# A nanobody against an MbcA/ParS/Xre antitoxin family protein

The target is an MbcA/ParS/Xre antitoxin family protein from Thalassobaculum sp.

Target sequence: MIAPKPATDDDRARVVTTAVLKAAEALNIGKSALGRILGLSPASVTRLGAGGQLRPGSKSYELALLLLRLYRSLDSIMGGDRALAREWMAAENRALGGRPVDRIASIVGLTEATAHVDAFRARV

Starting nanobody, numbered sequentially along the chain: QVQLQESGGGLVQAGESLRLSCAASGGTSSIDVMGWFRQAPGKEREFVASIIISLGATYAMDFVKGRFTISRDNSKNTLYLQMNSLKPEDTAVYYCAASLDLVATGRPSEYDYWGQGTQVTVSS

Predicted complex (target, then binder):
């Protein structure tokens, strides 16, 4: 067999889709909330879980990258402790003006939360 | 600063199995993705499989799907590639790679650290 070509943007989109679904599970983000975070209909979120994928370059794809960055920063700060990360997501956060899980349902909130946690990660 | 050392290569008969190991050391806490590549004589280096460490999310190319399994031992900071049902076309130098990119997949340019490679030779 001739060696296959390198991974494509489609393969990368598959990785991002799988990763964001697993990150949502790790942070206890339900399908409805994930839809609001990614700007997707409930049907589209269901399709992602059934083997669909985010379209490369779409707004939802970029929001998924931001959510993944948030997850990675939280995971690092919490030492891989999912219970602590879930508690952080659900607890009132004065710097963000609400619970992170609620705040990240808007583009502004997701960007602010990601930047906020990145700042803590960089200091530690 | 990150150092990767592959082992487990060798000469085997078609249909047999091998398990490759990759020990990671140094400043490994910043590594987001680890993966395996291979390069046959006269061919381009090609992506085989990857794992997102914090999520345990894996991706493998179709040409090895069902035969090769990527895994990682979190306690030993070691990446594995279990290669079953080996074929002569699997003959190559196998490289371990690590990336600081949140969603590195199959492009060599996405990987920041590389091992020296281990030769796998499959005779008919």
């Amino acid at each position: 067999m001739i060696a296959p070509k390198p991974a494509t943007d489609d393969d990368r989109a598959r990785v991002v889709t799988t990763a964001v679904l697993k990150a949502a599970e790790a942070l206890n983000i339900g399908k409805s909330a994930l839809g609001r975070i990614l700007g997707l209909s409930p049907a589209s979120v269901t399709r992602l879980g059934a083997g669909g994928q985010l379209r490369p370059g779409s707004k939802s794809y970029e929001l998924a990258l931001l959510l993944l960055r948030l997850y990675r920063s939280l995971d690092s700060i919490m030492g891989g402790d999912r219970a602590l990360a879930r508690e952080w997501m659900a607890a009132e956060n004065r710097a963000l003006g609400g619970r992170p899980v609620d705040r990240i349902a808007s583009i502004v909130g997701l960007t602010e939360a990601t930047a906020h946690v990145d700042a803590f990660r960089a200091r530690v | 600063q990150v150092q990767l050392q592959e082992s487990g290569g060798g000469l085997v008969q078609a249909g047999e199995s091998l398990r490759l190991s990759c020990a990671a050391s140094g400043g490994t806490s910043s590594i987001d993705v680890m993966g395996w590549f291979r390069q046959a004589p006269g061919k381009e280096r090609e992506f085989v499989a990857s794992i997102i460490i914090s999520l345990g999310a894996t991706y493998a190319m179709d040409f090895v799907k069902g035969r090769f399994t990527i895994s990682r031992d979190n306690s030993k900071n070691t990446l594995y590639l279990q290669m079953n049902s080996l074929k002569p076309e699997d003959t190559a130098v196998y490289y371990c790679a690590a990336s600081l990119d949140l969603v590195a997949t199959g492009r060599p340019s996405e990987y920041d650290y590389w091992g020296q490679g281990t030769q796998v030779t499959v005779s008919s």

Every structure and outcome here is a computed view of the interface, not a laboratory measurement.

## CDR1 and CDR2 against the target's helices

Does changing the binder's Asp32 to Gly, in CDR1, gain or lose affinity?

Prediction: It loses affinity. Asp32 lies against the target's Arg72 and forms a salt bridge with it, whereas glycine hardly reaches it. The binder's Ser30 picks up a backbone hydrogen bond to Arg72, apparently too little to replace the charge pair. The starting design remains the baseline.

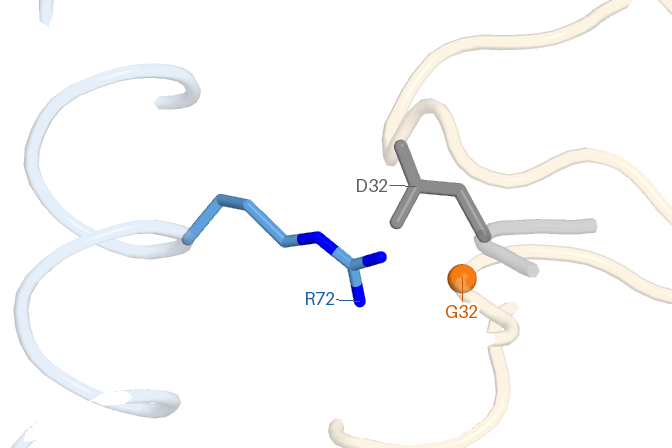
Asp32 to Gly beside the target's Arg72, with the old side chain gray, the new one orange and target residues blue. These views use one predicted model apiece and draw its polar contacts as dashes; a bond that most other predictions lack is treated as absent in the text.

Does Asp32 to Gly, combined with Tyr59 to Trp in CDR2, impair binding?

Prediction: Yes, binding is impaired. The same salt bridge disappears. Tryptophan still covers the target's Asp11, Arg14 and Val15 but lacks tyrosine's hydrogen bond to Asp11. Since Gly32 is unfavorable alone, we cannot isolate tryptophan's effect. Neither substitution stays.

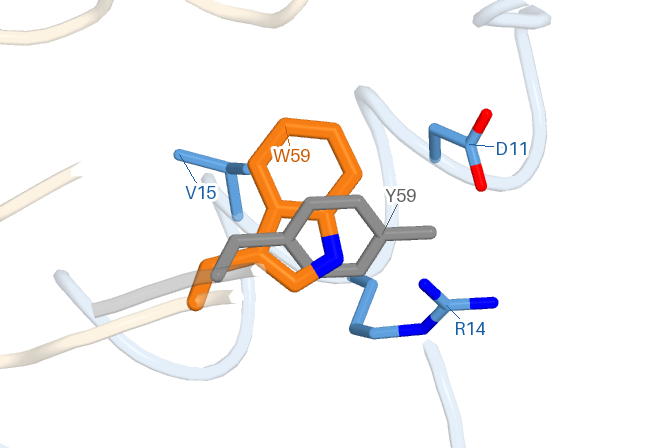
Tyr59 to Trp with the target's Asp11, Arg14 and Val15.

Consider Leu55 to Gln in CDR2. Does it raise, lower or preserve binding?

Prediction: It lowers binding sharply. Leucine nestles among the target's Ala19, Lys22, Ala23 and Tyr71, and with glutamine the binder cannot be placed reliably. A polar amide probably suits this largely nonpolar patch poorly. Leucine stays.

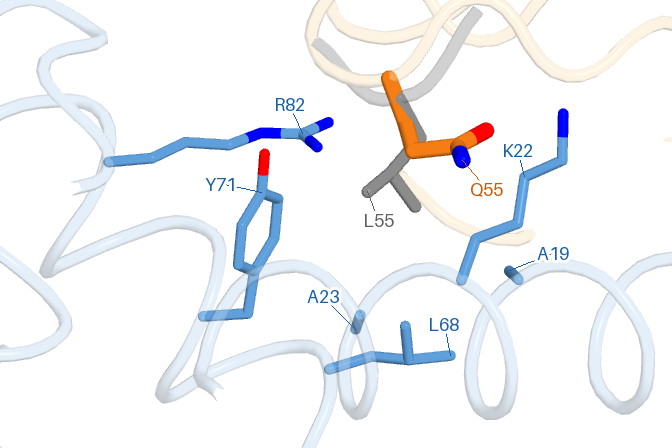
Leu55 to Gln, overlaid on the earlier design's pose, with the target's Ala19, Lys22, Ala23 and Tyr71.

## CDR3 and CDR2 around the target's N-terminal helix

Does the candidate with Gly106 to Leu, in CDR3, gain or lose affinity?

Prediction: It gains affinity. Glycine only grazes the target's Ala7, while leucine rests against Ala7, Asp11 and Val15. It plausibly buries surface left uncovered where the target's opening loop meets the helix. This candidate becomes the baseline.

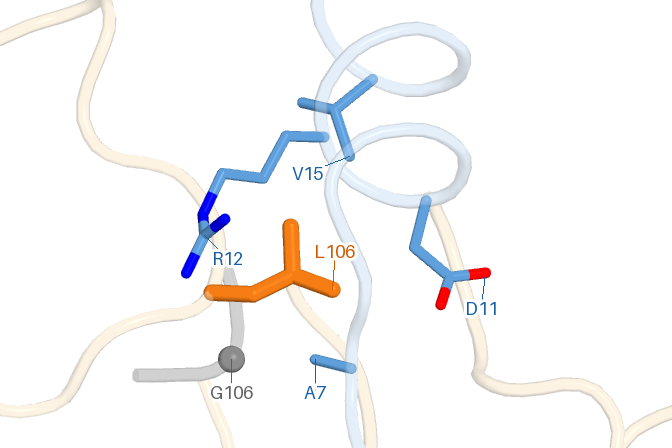
Gly106 to Leu with the target's Ala7, Asp11, Arg12 and Val15.

Does Ile52 to Phe, in CDR2, impair binding?

Prediction: Yes, it weakens binding. Isoleucine touches the target's Ala19, and the larger ring reaches Val15 too. Elsewhere, the binder's Thr105 hydrogen-bonds to the target's Arg12, while its Arg107 and Glu110 form salt bridges with Asp9 and Arg12, respectively. These gains do not explain the decline. The baseline keeps isoleucine.

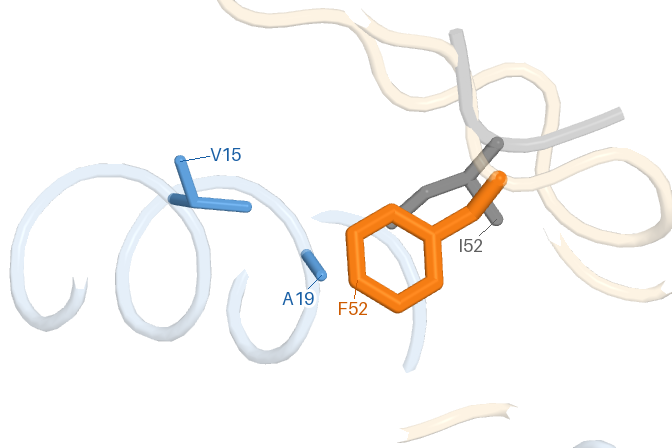
Ile52 to Phe with the target's Val15 and Ala19.

Consider Leu55 to Phe. Does it raise, lower or preserve binding?

Prediction: It lowers binding greatly. Leucine's seat among the target's Ala19, Lys22, Ala23 and Tyr71 gives way to no dependable arrangement of the complex. With both glutamine and phenylalanine faring badly, the site seems to need a compact shape as well as nonpolar character. Leucine is retained.

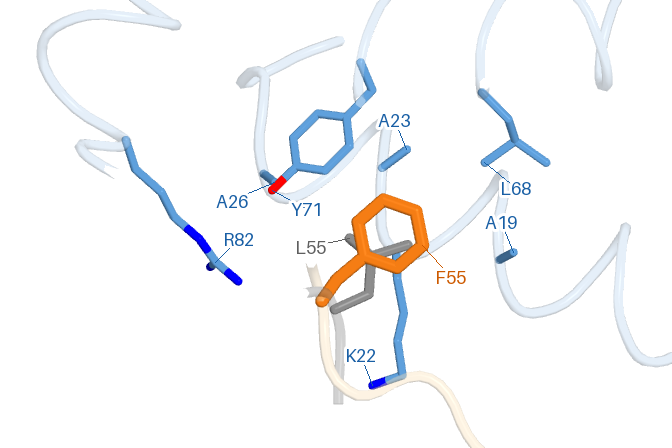
Leu55 to Phe with the target's Ala19, Lys22, Ala23, Tyr71 and nearby residues.

Does Thr105 to Ala, in CDR3, gain or lose affinity?

Prediction: It gains affinity. Threonine presses against the target's Arg12, whereas alanine just brushes it, and the binder's Glu110 now forms a salt bridge with that arginine. The smaller side chain may leave Arg12 room to pair up. Ala105 joins Leu106 in the baseline.

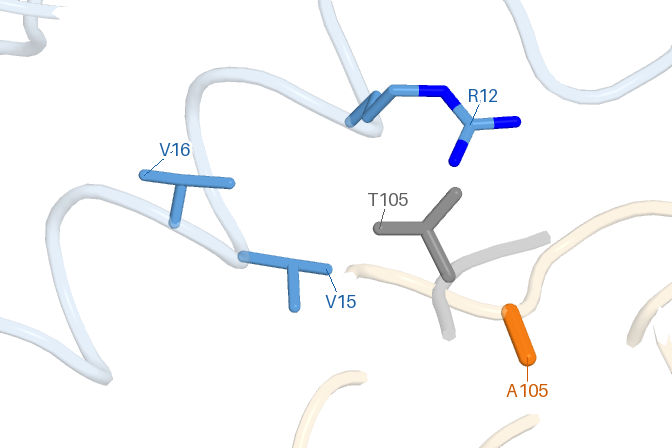
Thr105 to Ala with the target's Arg12, Val15 and Val16.

Does Ala104 to Leu, next door in CDR3, impair binding?

Prediction: No, binding is left about the same. Both residues make a backbone hydrogen bond to the target's Arg12 and touch Val15. Leucine exchanges packing against Arg12 for packing against Val16, seemingly an even trade. Alanine stays.

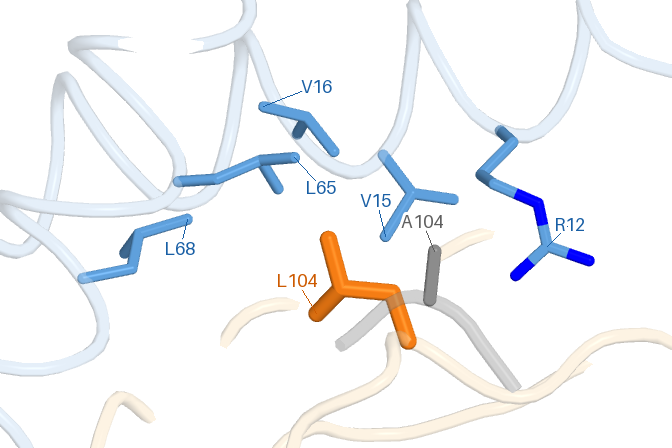
Ala104 to Leu with the target's Arg12, Val15, Val16, Leu65 and Leu68.

Consider Tyr59 to Asp in CDR2 with Arg107 to Thr in CDR3. Do they raise, lower or preserve binding?

Prediction: They lower it. Aspartate forms a salt bridge with the target's Arg14 and still touches Val15, but gives up tyrosine's hydrogen bond to Asp11 and much of its coverage. Thr107 removes a positive charge near the target's Arg12, which ought to ease repulsion. Losing tyrosine is the likelier cause, though this pair cannot prove it. Neither is kept.

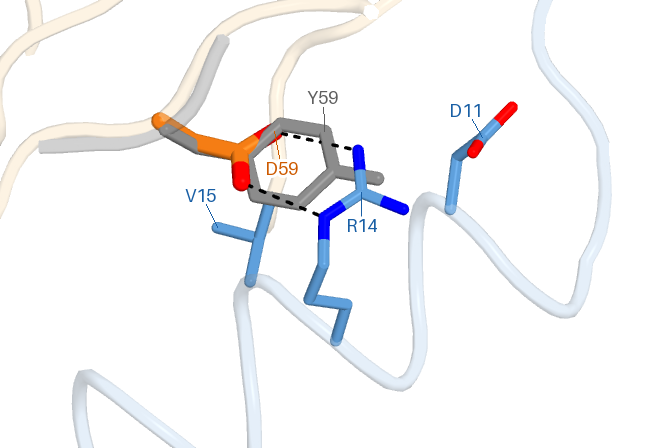
Tyr59 to Asp with the target's Asp11, Arg14 and Val15.

## Flanking positions in CDR2 and CDR3

Does Gly56 to Phe in CDR2, together with Asp101 to Val in CDR3, gain or lose affinity?

Prediction: Neither; affinity is essentially unchanged. Position 56 only skims the target's Lys22 either way, and position 101 has no lasting contact before or after. The binder's Leu102 loses touch with the target's Leu68. Added nonpolar bulk seems to offer little when it finds nothing to bury, and the baseline stands.

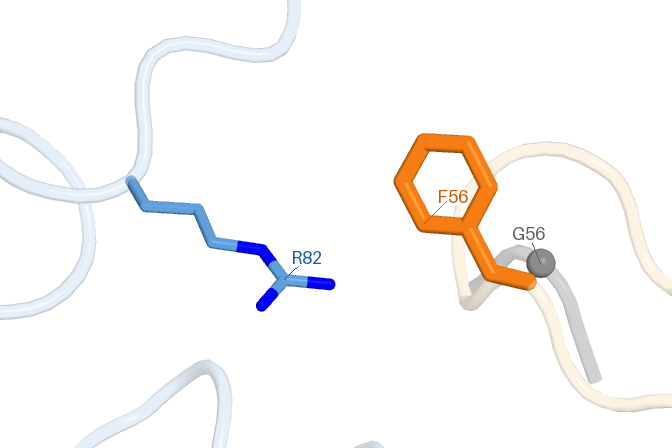
Gly56 to Phe with the target's Arg82.

Does Glu110 to Asn, in CDR3, impair binding?

Prediction: Yes, severely. Neutral asparagine loses the salt bridge to the target's Arg12, and the binder shifts. Its Leu106 leaves the target's Ala7 and Asp11 for Val16 and Leu65, its Leu102 leaves Arg72, and its Val103 meets Arg69. The charge pair appears to hold CDR3 in register, so glutamate stays.

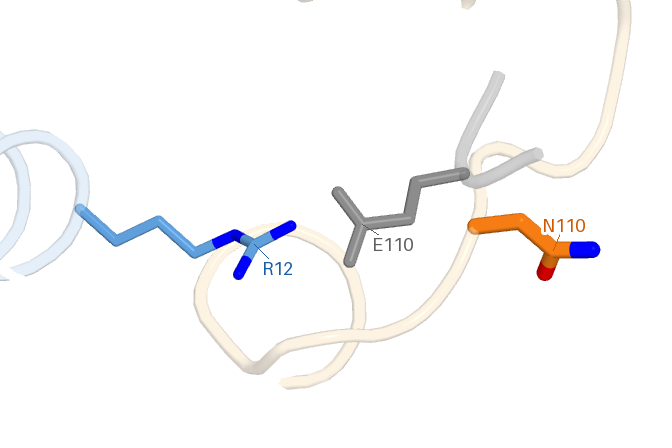
Glu110 to Asn with the target's Arg12.

## The surfaces around the target's Ala7 and Ala19

Consider Leu106 to Tyr. Does it raise, lower or preserve binding?

Prediction: It lowers binding. In this baseline, leucine lies against the target's Ala7, Asp11 and Arg12. Tyrosine trades Asp11 for Thr8 and hydrogen-bonds to Asp9, including its backbone. Contacts also appear elsewhere, such as the binder's Val103 and Ala105 with Arg12, so the decline has no clear explanation. Exposed hydrogen bonds may add little, since water competes for them. Leucine remains.

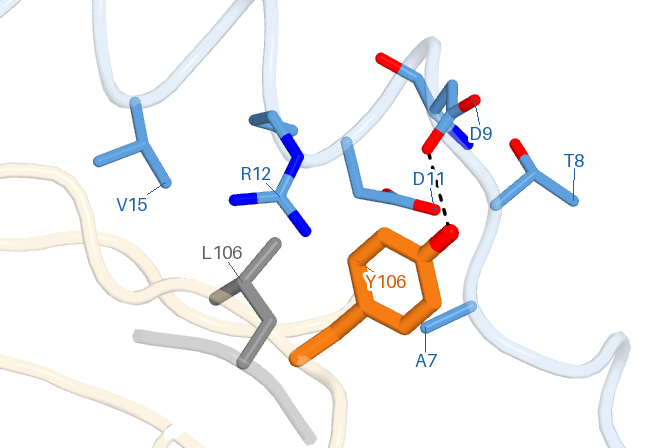
Leu106 to Tyr with the target's Ala7, Thr8, Asp9, Asp11 and Arg12.

Does Leu55 to Ile, paired with Arg107 to Thr, gain or lose affinity?

Prediction: It gains affinity. Isoleucine keeps the target's Lys22, Ala23 and Tyr71, while the binder's Ala57 takes over Ala19. The binder's Ser54 loses its backbone hydrogen bond to Tyr71 but settles against Arg72. Thr107 scarcely meets the target's Arg12 and removes the like charge beside it. A compact aliphatic fit and reduced repulsion could both contribute, but neither substitution is tested alone. Both enter the baseline.

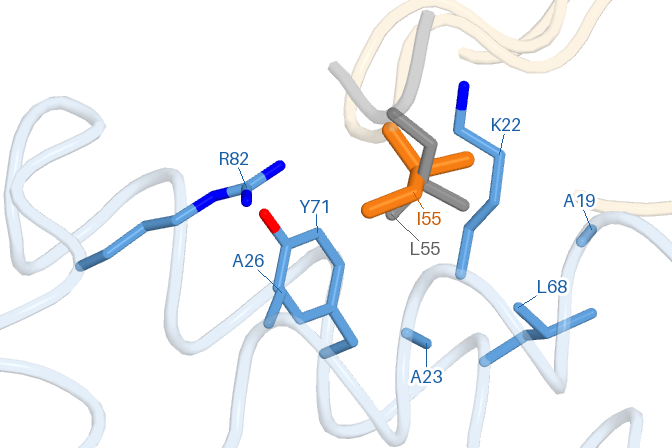
Leu55 to Ile with the target's Ala19, Lys22, Ala23, Tyr71 and nearby residues.

Does Asp32 to Arg, together with Leu106 to Phe, impair binding?

Prediction: Yes, drastically. No trustworthy binding arrangement emerges. Arg32 would put a positive charge where aspartate paired with the target's Arg72, and Phe106 would put a rigid ring where leucine meets Ala7, Asp11 and Arg12. Either could be responsible, and both are dropped.

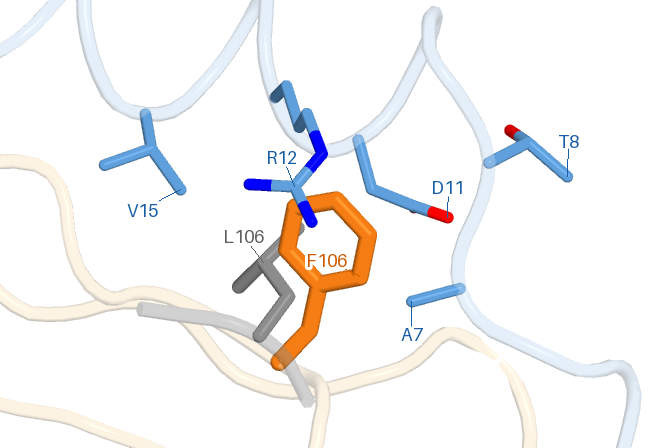
Leu106 to Phe, overlaid on the earlier design's pose, with the target's Ala7, Thr8, Asp11, Arg12 and Val15.

Consider Tyr59 to Ile with Leu106 to Glu. Do they raise, lower or preserve binding?

Prediction: They lower it steeply. The binder's placement is again uncertain. Isoleucine cannot supply tyrosine's hydrogen bond to the target's Asp11, and glutamate would bring a negative charge near that same aspartate in place of leucine's packing. We cannot separate these possible causes. The baseline is unchanged.

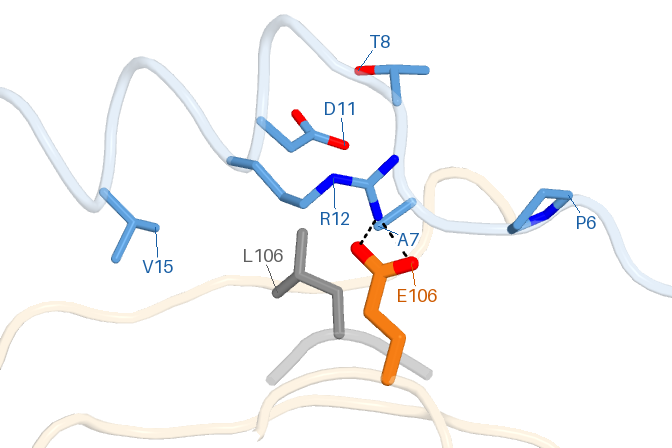
Leu106 to Glu with the target's Ala7, Asp11, Arg12 and nearby residues.

Does Ile52 to Phe with Thr58 to Pro, both in CDR2, gain or lose affinity?

Prediction: It gains affinity. Here isoleucine only grazes the target's Val15 and Ala19, while phenylalanine sits against both and reaches Leu68. Thr58 has no persistent contact, and proline lightly touches the target's Lys22. The binder's Gly56 gains a backbone hydrogen bond to Lys22, while its Phe63 leaves the target's Pro4. Phe52 alone was unfavorable earlier, so proline's stiffening of the backbone, or the intervening substitutions, may help the ring fit. Both are kept.

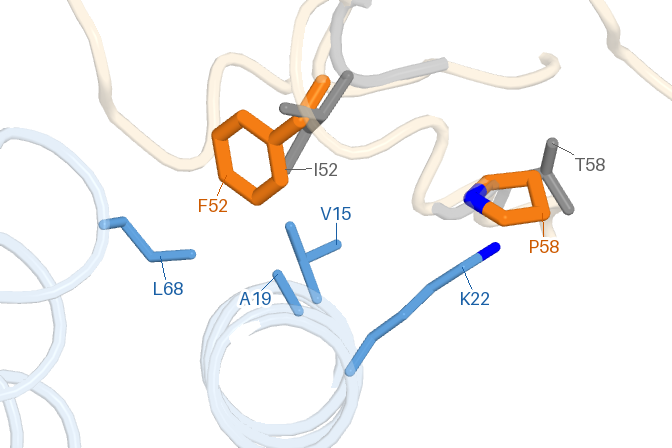
Ile52 to Phe and Thr58 to Pro with the target's Val15, Ala19, Lys22 and Leu68.

## The whole interface

This last candidate is the best overall, with a confidently modelled interface and far better predicted binding than the start. It carries Ile52 to Phe, Leu55 to Ile, Thr58 to Pro, Thr105 to Ala, Gly106 to Leu and Arg107 to Thr.

Final sequence: QVQLQESGGGLVQAGESLRLSCAASGGTSSIDVMGWFRQAPGKEREFVASIFISIGAPYAMDFVKGRFTISRDNSKNTLYLQMNSLKPEDTAVYYCAASLDLVAALTPSEYDYWGQGTQVTVSS

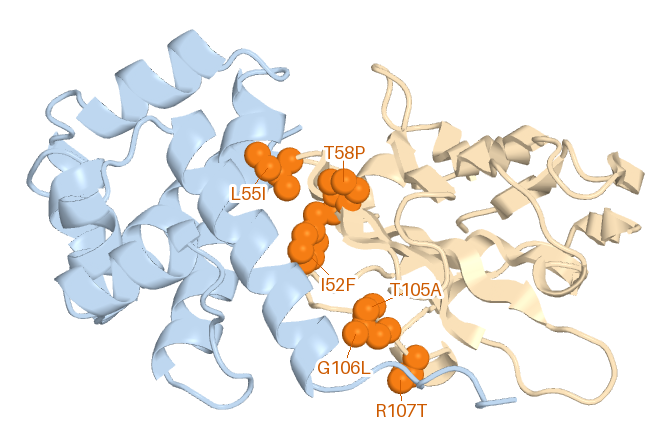
The final complex, with the target pale blue, the binder pale orange and side chains that differ from the start as orange spheres.

What does this target want from a binder? The predictions favor acidic partners for its arginines: the binder's Asp32 for Arg72 and Glu110 for Arg12. Near Arg12, they also favor a small residue at binder position 105 and, less certainly, a neutral one at 107.

They favor compact aliphatic side chains at position 55, against the target's Lys22, Ala23 and Tyr71, and at 106, where leucine covers Ala7, Asp11 and Arg12. Tyr59 supplies both packing and a hydrogen bond to the target's Asp11, and every candidate replacing it fares worse, though always alongside another substitution. Phe52 is favored only in the final setting, with Pro58.

The predictions argue against removing either acidic anchor, against glutamine or phenylalanine at 55, and against tyrosine at 106. Extra bulk at 104, or at 56 together with Val101, brings no predicted benefit, and added contacts alone do not guarantee a better design.